# Substitutions in a minibinder against a Bacteroidota 3-keto-disaccharide hydrolase domain-containing protein

Target sequence: MILKKVFKKMSVLQVIDMVNSSIMKGDRVFANLRISLPILVFLGTINLCAQSKVETISLFDGVSMDGWKVLKDSNSKYWKVLDSTLVGGDNKVKIHENTYLYTVDEYEDFEFSGLFKITGDHKTGLINSGIQYRSSIKDGHIIGYQADIGKGYWGDIYDEHRRGKLVSGDLKTLKNILNENGWNSYLVRCIGNTHELYINGVKTAYYKENDANIPSKGVIGIQLHSGGKAKVEFKHLTVTPL

Starting minibinder: MKKEFVVLMAEMLKNSKGEKLPTIGGNEIGTPLFVRFYDVPESLYEKVKDHINATIEEDEKGKLKLLSKN

Co-folded model of the target and the binder:
Amino acid sequence: MILKKVFKKMSVLQVIDMVNSSIMKGDRVFANLRISLPILVFLGTINLCAQSKVETISLFDGVSMDGWKVLKDSNSKYWKVLDSTLVGGDNKVKIHENTYLYTVDEYEDFEFSGLFKITGDHKTGLINSGIQYRSSIKDGHIIGYQADIGKGYWGDIYDEHRRGKLVSGDLKTLKNILNENGWNSYLVRCIGNTHELYINGVKTAYYKENDANIPSKGVIGIQLHSGGKAKVEFKHLTVTPL
Amino acid sequence: MKKEFVVLMAEMLKNSKGEKLPTIGGNEIGTPLFVRFYDVPESLYEKVKDHINATIEEDEKGKLKLLSKN
């Protein structure tokens, strides 16, 4: 594929810049490359993405849930887009069962990045969320890793609906960097069998998967956990295949 | 609008093809956003890799430059 591998420099901000520039400059459009016949070898050299080795992909356009599926249709009522933010729950109604959005595409080696904020009244039940990754959808269930979000779980890596908790987040570091009721950033890195979580730019978890039977490719998802009157908010979501 | 970032990490990432990507991560000043800049110019990477908390600028076209070292 010739795509426009075009530019490895597509952080979230670079995706926005690229949208702006698609109005004013065309990058040479990949849609029609065709590999030119004049000089076969020559074309192979110029269209091999020599410029960009990676491409950051936006997972959220700020206005729709395009690119996301809801795991159970009746739970679509929990999810909406408001003020350029992907929102689960409303702080008013208890969450009756776990509900998930997940990507259409799958990812193997990658960095996922995004902002999140979770709020809710802990007296009403569990206030919890998470980022699923390398997960499979089987018979209406999502199975795979989760980078956890919520009091008591910050920075943990869980294996949802499979092995449970794999590693605890670094609570000492988290106490100093986490905005418990405000915006935080998550970076989830998977390269090979190594998983790393960063919250607010600081590494908070490390895990090495030594079981070759566990899949290393799957969807990315976001969870709103059953429990109390919770609301979780996400924005600036990206993935960079590596 | 130009944006400024405080550098929190610099590392030579390898992608799945084994290609080395000089990579910088930093917080956008004034926001909680942590941003990763992949495959940055090697000259910038070399200036920044030993100066955590350096400040870099990204212009409207995505071009990066060092504003100050720690």
């Amino acid at each position: 594929m010739i795509l426009k591998k075009v530019f490895k420099k597509m952080s979230v901000l670079q995706v926005i810049d690229m949208v702006n520039s698609s109005i004013m400059k065309g990058d040479r459009v990949f849609a029609n490359l065709r590999i030119s016949l004049p000089i076969l070898v020559f074309l192979g050299t110029i269209n091999l993405c020599a410029q960009s080795k990676v491409e950051t992909i936006s997972l959220f356009d700020g206005v729709s849930m395009d690119g996301w599926k809801v795991l159970k249709d009746s739970n679509s009522k929990y999810w909406k887009v408001l003020d350029s933010t992907l929102v689960g729950g409303d702080n008013k109604v208890k969450i009756h069962e776990n509900t998930y959005l997940y990507t259409v595409d799958e990812y193997e080696d990658f960095e996922f990045s995004g902002l999140f904020k979770i709020t809710g009244d802990h007296k009403t039940g569990l206030i919890n969320s998470g980022i699923q990754y390398r997960s499979s959808i089987k018979d209406g269930h999502i199975i795979g890793y989760q980078a956890d979000i919520g009091k008591g779980y910050w920075g943990d890596i869980y294996d949802e609906h499979r092995r449970g908790k794999l590693v605890s987040g670094d609570l000492k570091t988290l106490k100093n960097i986490l905005n418990e009721n405000g915006w935080n950033s998550y970076l989830v890195r998977c390269i090979g069998n190594t998983h790393e979580l960063y919250i607010n730019g600081v590494k908070t978890a490390y895990y090495k998967e030594n079981d070759a039977n566990i899949p290393s490719k799957g969807v990315i998802g976001i969870q709103l956990h059953s429990g109390g009157k919770a609301k979780v908010e996400f924005k600036h979501l990206t993935v960079t295949p590596l | 609008m130009k944006k400024e970032f405080v550098v929190l990490m610099a590392e030579m990432l390898k992608n799945s093809k084994g290609e080395k990507l000089p990579t910088i991560g930093g917080n956008e000043i004034g926001t909680p956003l942590f941003v990763r800049f992949y495959d940055v110019p090697e000259s910038l990477y070399e200036k920044v890799k030993d100066h955590i908390n350096a400040t870099i600028e990204e212009d409207e076209k995505g071009k990066l430059k060092l504003l100050s070292k720690n």

All structures and effects described here were predicted by computation, and none was measured experimentally.

## Binder loops and the region around target K53

The first step, I52L, was predicted to stabilize the complex. Binder position 52 lay in a loop, and neither isoleucine nor leucine kept a steady contact with the target. The binder settled into a different position, but the contacts did not explain the gain. I52L was carried forward.

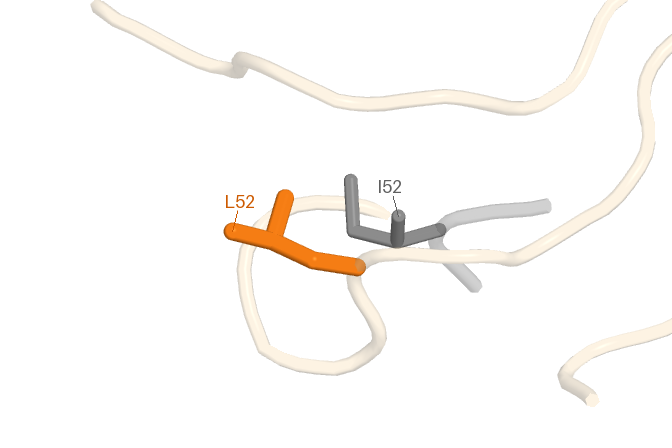
Binder substitution I52L, with no target residue near enough to draw; close-ups show the old side chain in gray, the new one in orange and target residues in blue. In every panel, a dashed line is a polar contact in that particular model; the description keeps to bonds found in a majority of the models.

With L33F/D39R, predicted binding was much weaker than for the best design so far. Both positions were in binder loops: L33 had rested against target L115 and H236, and D39 had formed a salt bridge with target K53. The variant could not be placed reliably on the target. Arginine at 39 may have turned an attraction to K53 into repulsion, but this step could not separate that effect from the larger ring at 33. Neither substitution was kept.

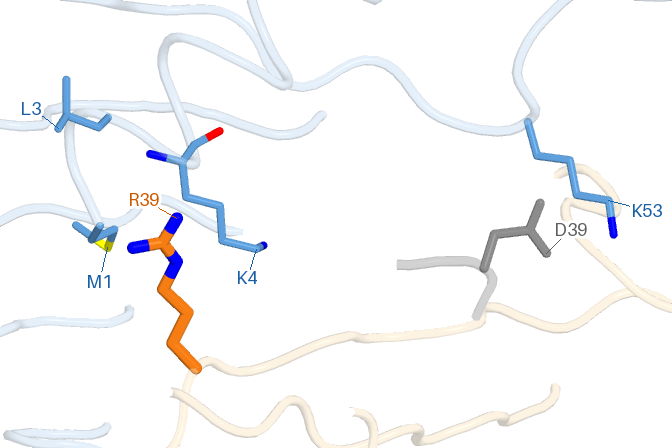
D39R overlaid on the earlier pose, with target M1, L3, K4 and K53.

K20E gave a better predicted binder and was retained. In the binder's second strand, K20 had made a backbone hydrogen bond to target K53, whereas E20 only grazed that residue in a repositioned complex. Removing a positive charge near a target lysine may have helped, although no new salt bridge appeared to support this reading.

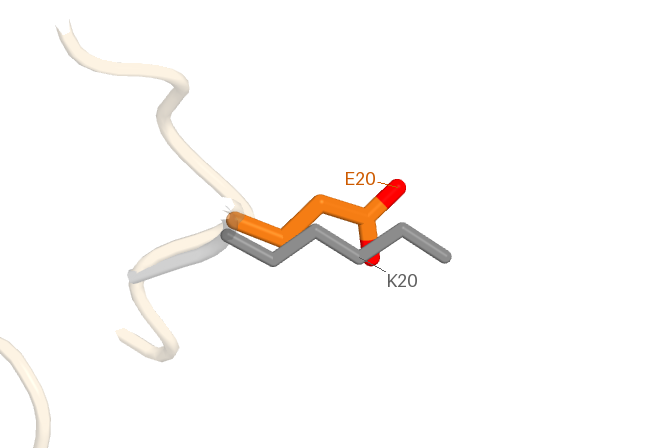
K20E, with no target residue close enough to be drawn.

## The third strand and the contacts flanking it

R36V was predicted to destabilize the complex severely and was discarded. From the binder's third strand, R36 had formed a salt bridge with target E111 and lain against target L187, despite the nearby positive charge of target R189. No dependable binding mode emerged with valine, which probably lacked both the charge and the reach for this site.

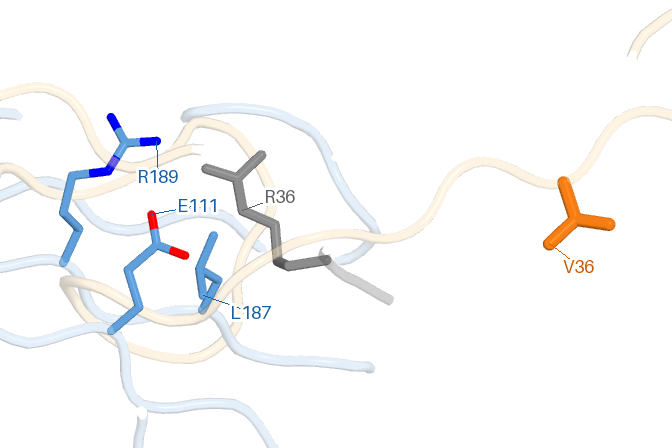
R36V superimposed on the earlier pose, with target E111, L187 and R189.

The next step, D39M, produced what was expected to be a far weaker binder. Methionine could not reproduce the salt bridge between binder D39 and target K53, and the arrangement of the complex became uncertain. A longer, nonpolar side chain may have been ill suited to this loop beside a charged residue. Aspartate was left in place.

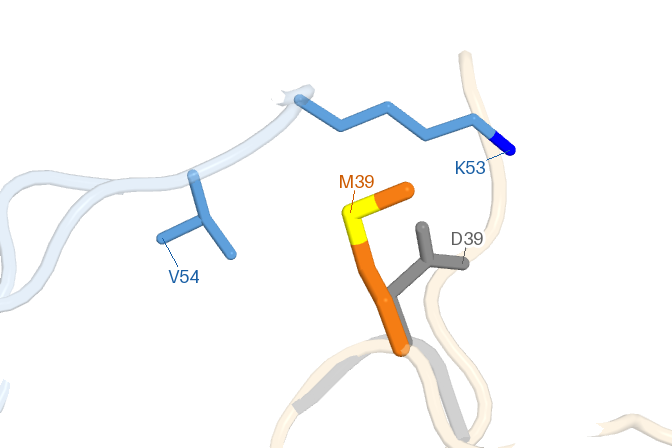
D39M laid onto the earlier pose, with target K53 and V54.

Predicted binding also fell sharply with R36K, which was not adopted. Lysine preserved the positive charge that binder R36 had presented to target E111, yet the model found no reliable placement. Charge alone therefore seemed insufficient. Arginine reaches further, and its flat guanidinium group donates hydrogen bonds in several directions, which may have let it engage E111 while lying along target L187.

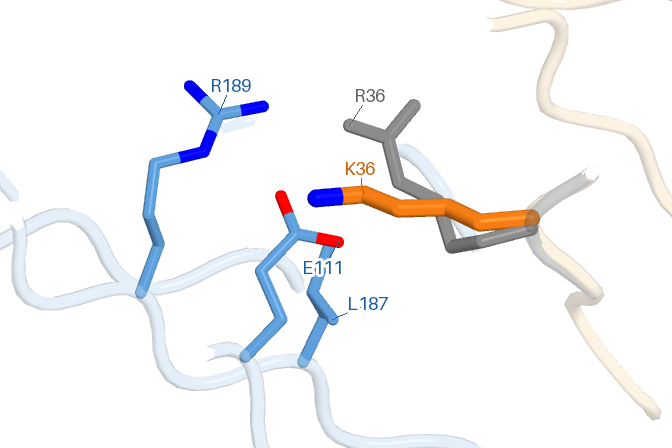
R36K overlaid on the earlier pose, with target E111, L187 and R189.

L21A made a much poorer predicted binder. L21, in the binder's second strand, had been in contact with target K53 and V54, and the alanine variant had no well-defined position on the target. A methyl group was presumably too small to cover V54 and the aliphatic part of K53. The substitution was dropped.

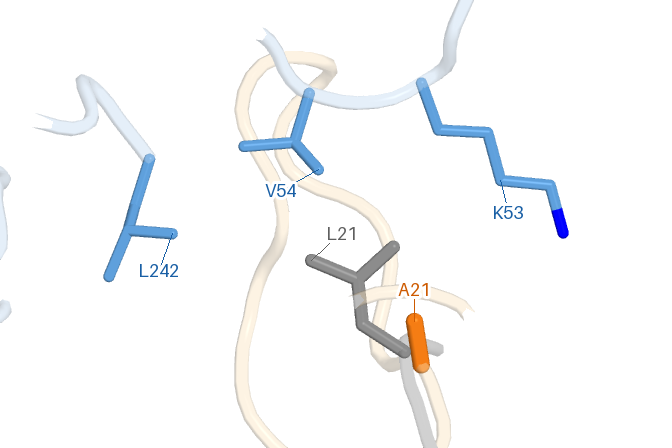
L21A superimposed on the earlier pose, with target K53, V54 and L242.

S16V was predicted to destabilize the complex markedly and was set aside. The binder's loop residue S16 had hydrogen-bonded to the backbone of target L242 through both its own backbone and its side chain. With valine, the docking became unreliable. Loss of the hydroxyl was a likely cause, and a branched side chain may also have constrained the loop.

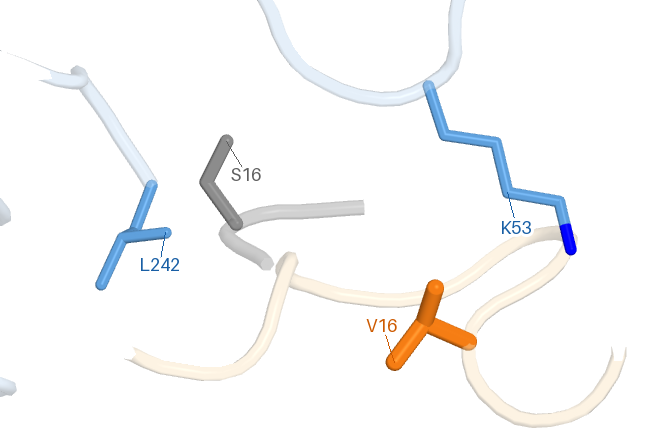
S16V laid onto the earlier pose, with target K53 and L242.

R36N was expected to give a far weaker binder and was not retained. Asparagine can form hydrogen bonds, but it is short and neutral, so it could not replace the salt bridge to target E111. The complex was again poorly defined. Taken together, valine, lysine and asparagine suggested that binder position 36 needed arginine's combination of length, charge and shape.

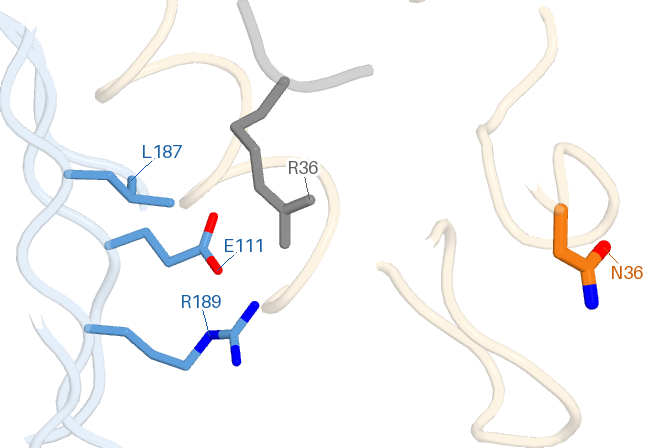
R36N overlaid on the earlier pose, with target E111, L187 and R189.

## The fourth strand and the patch around target V54

Predicted binding was stronger with T55I, which joined I52L and K20E in the best design so far. This position in the binder's fourth strand had no persistent target contact before or after, so the interface offered no direct explanation. Isoleucine is more hydrophobic than threonine and suits β-strands, and it may have acted through the binder's own fold.

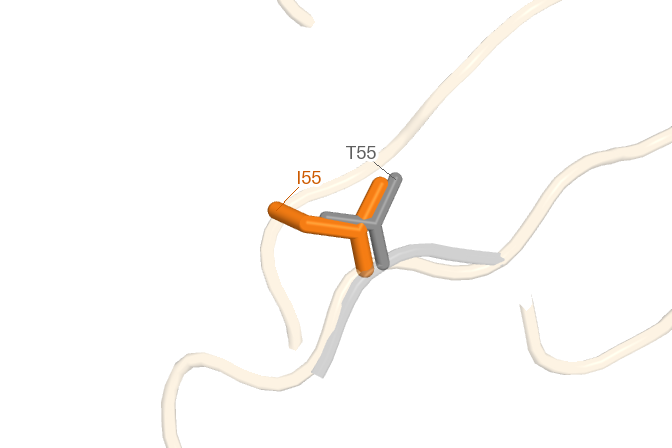
T55I, with no target residue within drawing range.

L21W/D39N was predicted to stabilize the complex, and both substitutions were carried forward. Binder L21 had touched target K53 and V54, whereas W21 lay against target S52, V54 and L242 and hydrogen-bonded to the S52 backbone. Binder N39 gave up the aspartate's salt bridge to target K53 and only brushed target Q51. As the binder moved, its L13 came against target R189, and its S16 traded hydrogen bonds to target L242 for backbone and side-chain bonds to target D109.

The broad indole ring and its hydrogen-bond donor offered a plausible reason for the gain, consistent with the loss seen for alanine, but neither substitution was tested alone. The K53 salt bridge was evidently dispensable in this arrangement, so the earlier losses involving arginine and methionine at 39 may also have reflected their length.

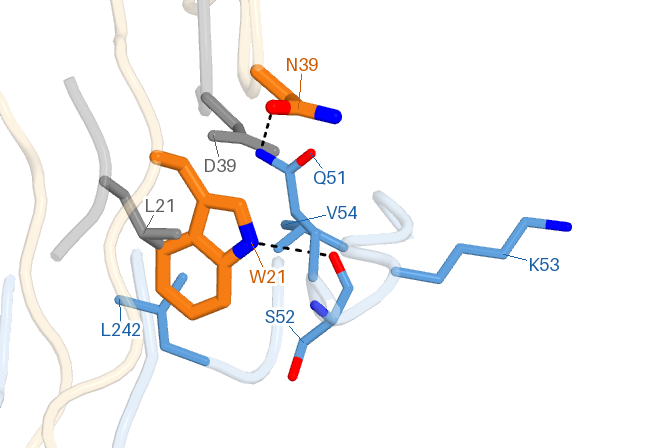
L21W/D39N, with target Q51, S52, K53, V54 and L242.

## The first strand and target R189

L13E/N15W yielded a much poorer predicted binder and was discarded. In the binder's first strand, L13 had contacted target R189 and L242, and N15 had also rested on L242. The variant could not be docked with confidence. Glutamate might have paired with R189 but removed a hydrophobic side chain, while tryptophan may have crowded the area around L242. Their separate effects remained unresolved.

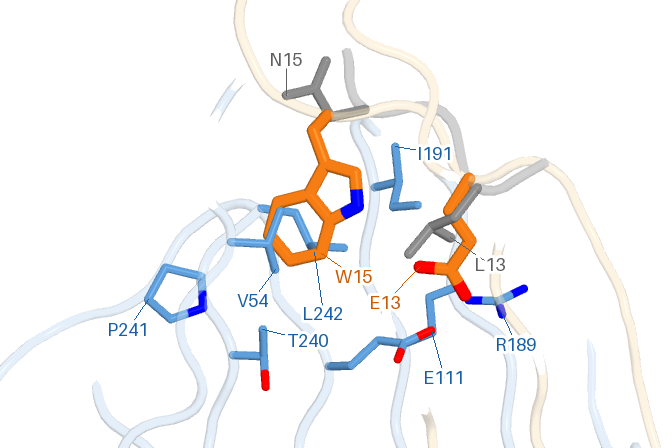
L13E/N15W superimposed on the earlier pose, with target V54, E111, R189, I191, T240, P241 and L242.

With E11Q, predicted binding was far weaker, and the glutamate was kept. Binder E11, also in the first strand, had formed a salt bridge with target R189 while sitting near the negative charge of target E111. Glutamine retained the size but removed the charge, and no trustworthy complex resulted. The attraction to R189 apparently outweighed any repulsion from E111.

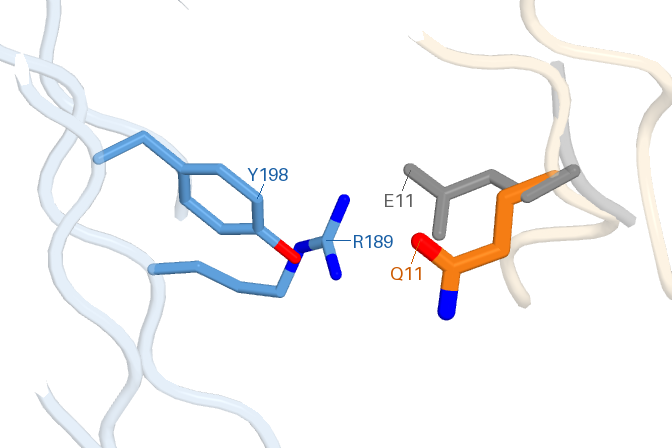
E11Q laid onto the earlier pose, with target R189 and Y198.

## The loop facing target L115

L33M left predicted binding about the same and was not adopted. Like leucine, methionine in this binder loop lay against target L115 and H236. The binder shifted, and its Y38 lost a hydrogen bond to target T240. A flexible hydrophobic side chain of similar size thus seemed to serve about equally well.

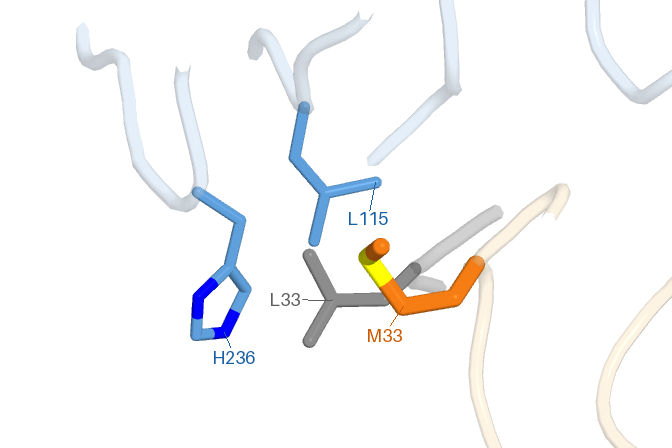
L33M, with target L115 and H236.

L33F, now made alone, was predicted to have little effect on the stability of the complex, so leucine remained. The ring kept the contact with target L115 but left H236 for target W183, N184 and S185. In the altered arrangement, binder P32 reached target N200, and binder F34 met target L187 and made a backbone hydrogen bond to target S185. Binder L8 and L13 lost their contacts with target G201 and R189, respectively, and binder E19 lost its hydrogen bond to target S52.

These gains and losses may have cancelled. The result pointed to D39R as the likelier cause of the loss with L33F/D39R, although the surrounding design had changed since that step.

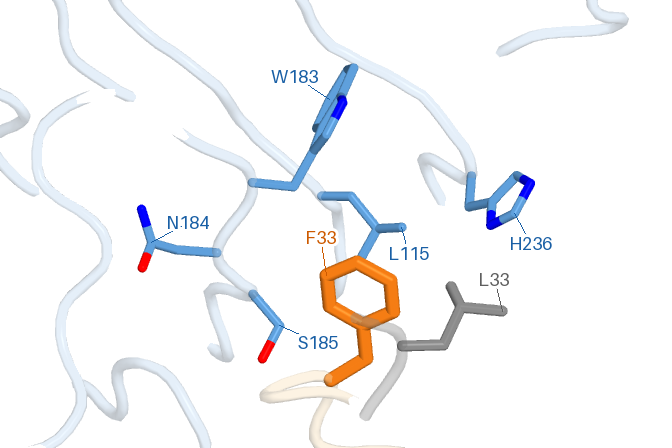
L33F, with target L115, W183, N184, S185 and H236.

## The overall interface

The best design overall carried K20E/L21W/D39N/I52L/T55I. It was expected to be a far stronger binder than the starting design, and its interface was modelled with confidence.

Final minibinder: MKKEFVVLMAEMLKNSKGEEWPTIGGNEIGTPLFVRFYNVPESLYEKVKDHLNAIIEEDEKGKLKLLSKN

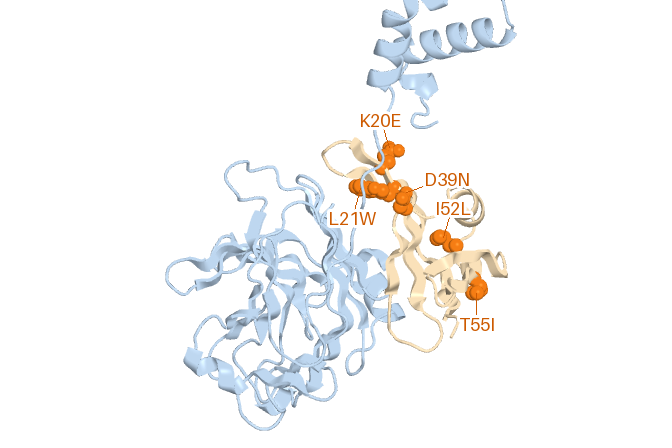
The whole final complex, with the target in pale blue, the binder in pale orange and side chains differing from the start as orange spheres.

The predictions favored complementary charges at the target's E111/R189 pair: arginine at binder position 36 to engage E111 and cover L187, and glutamate at 11 to engage R189. They also favored a large hydrophobic residue at 21 over target V54, with tryptophan extending to S52 and L242, and a small hydrogen-bonding serine at 16, which ultimately faced target D109. Binder position 33 accepted leucine, methionine or phenylalanine against target L115. At 39, the short polar aspartate was accepted, as was asparagine alongside W21.

Binder Y38 lay on target V54 and hydrogen-bonded to E111 and T240, while binder L8, M9, P32 and F34 covered target G201, L187, Y198, L115 and W183, though none of these binder residues was varied. The gains at binder positions 20, 52 and 55 suggested that residues with little or no target contact also mattered. The predictions argued against replacing binder R36 even with lysine, neutralizing E11, shrinking position 21, putting valine at 16, introducing methionine or probably arginine at 39, and combining L13E with N15W.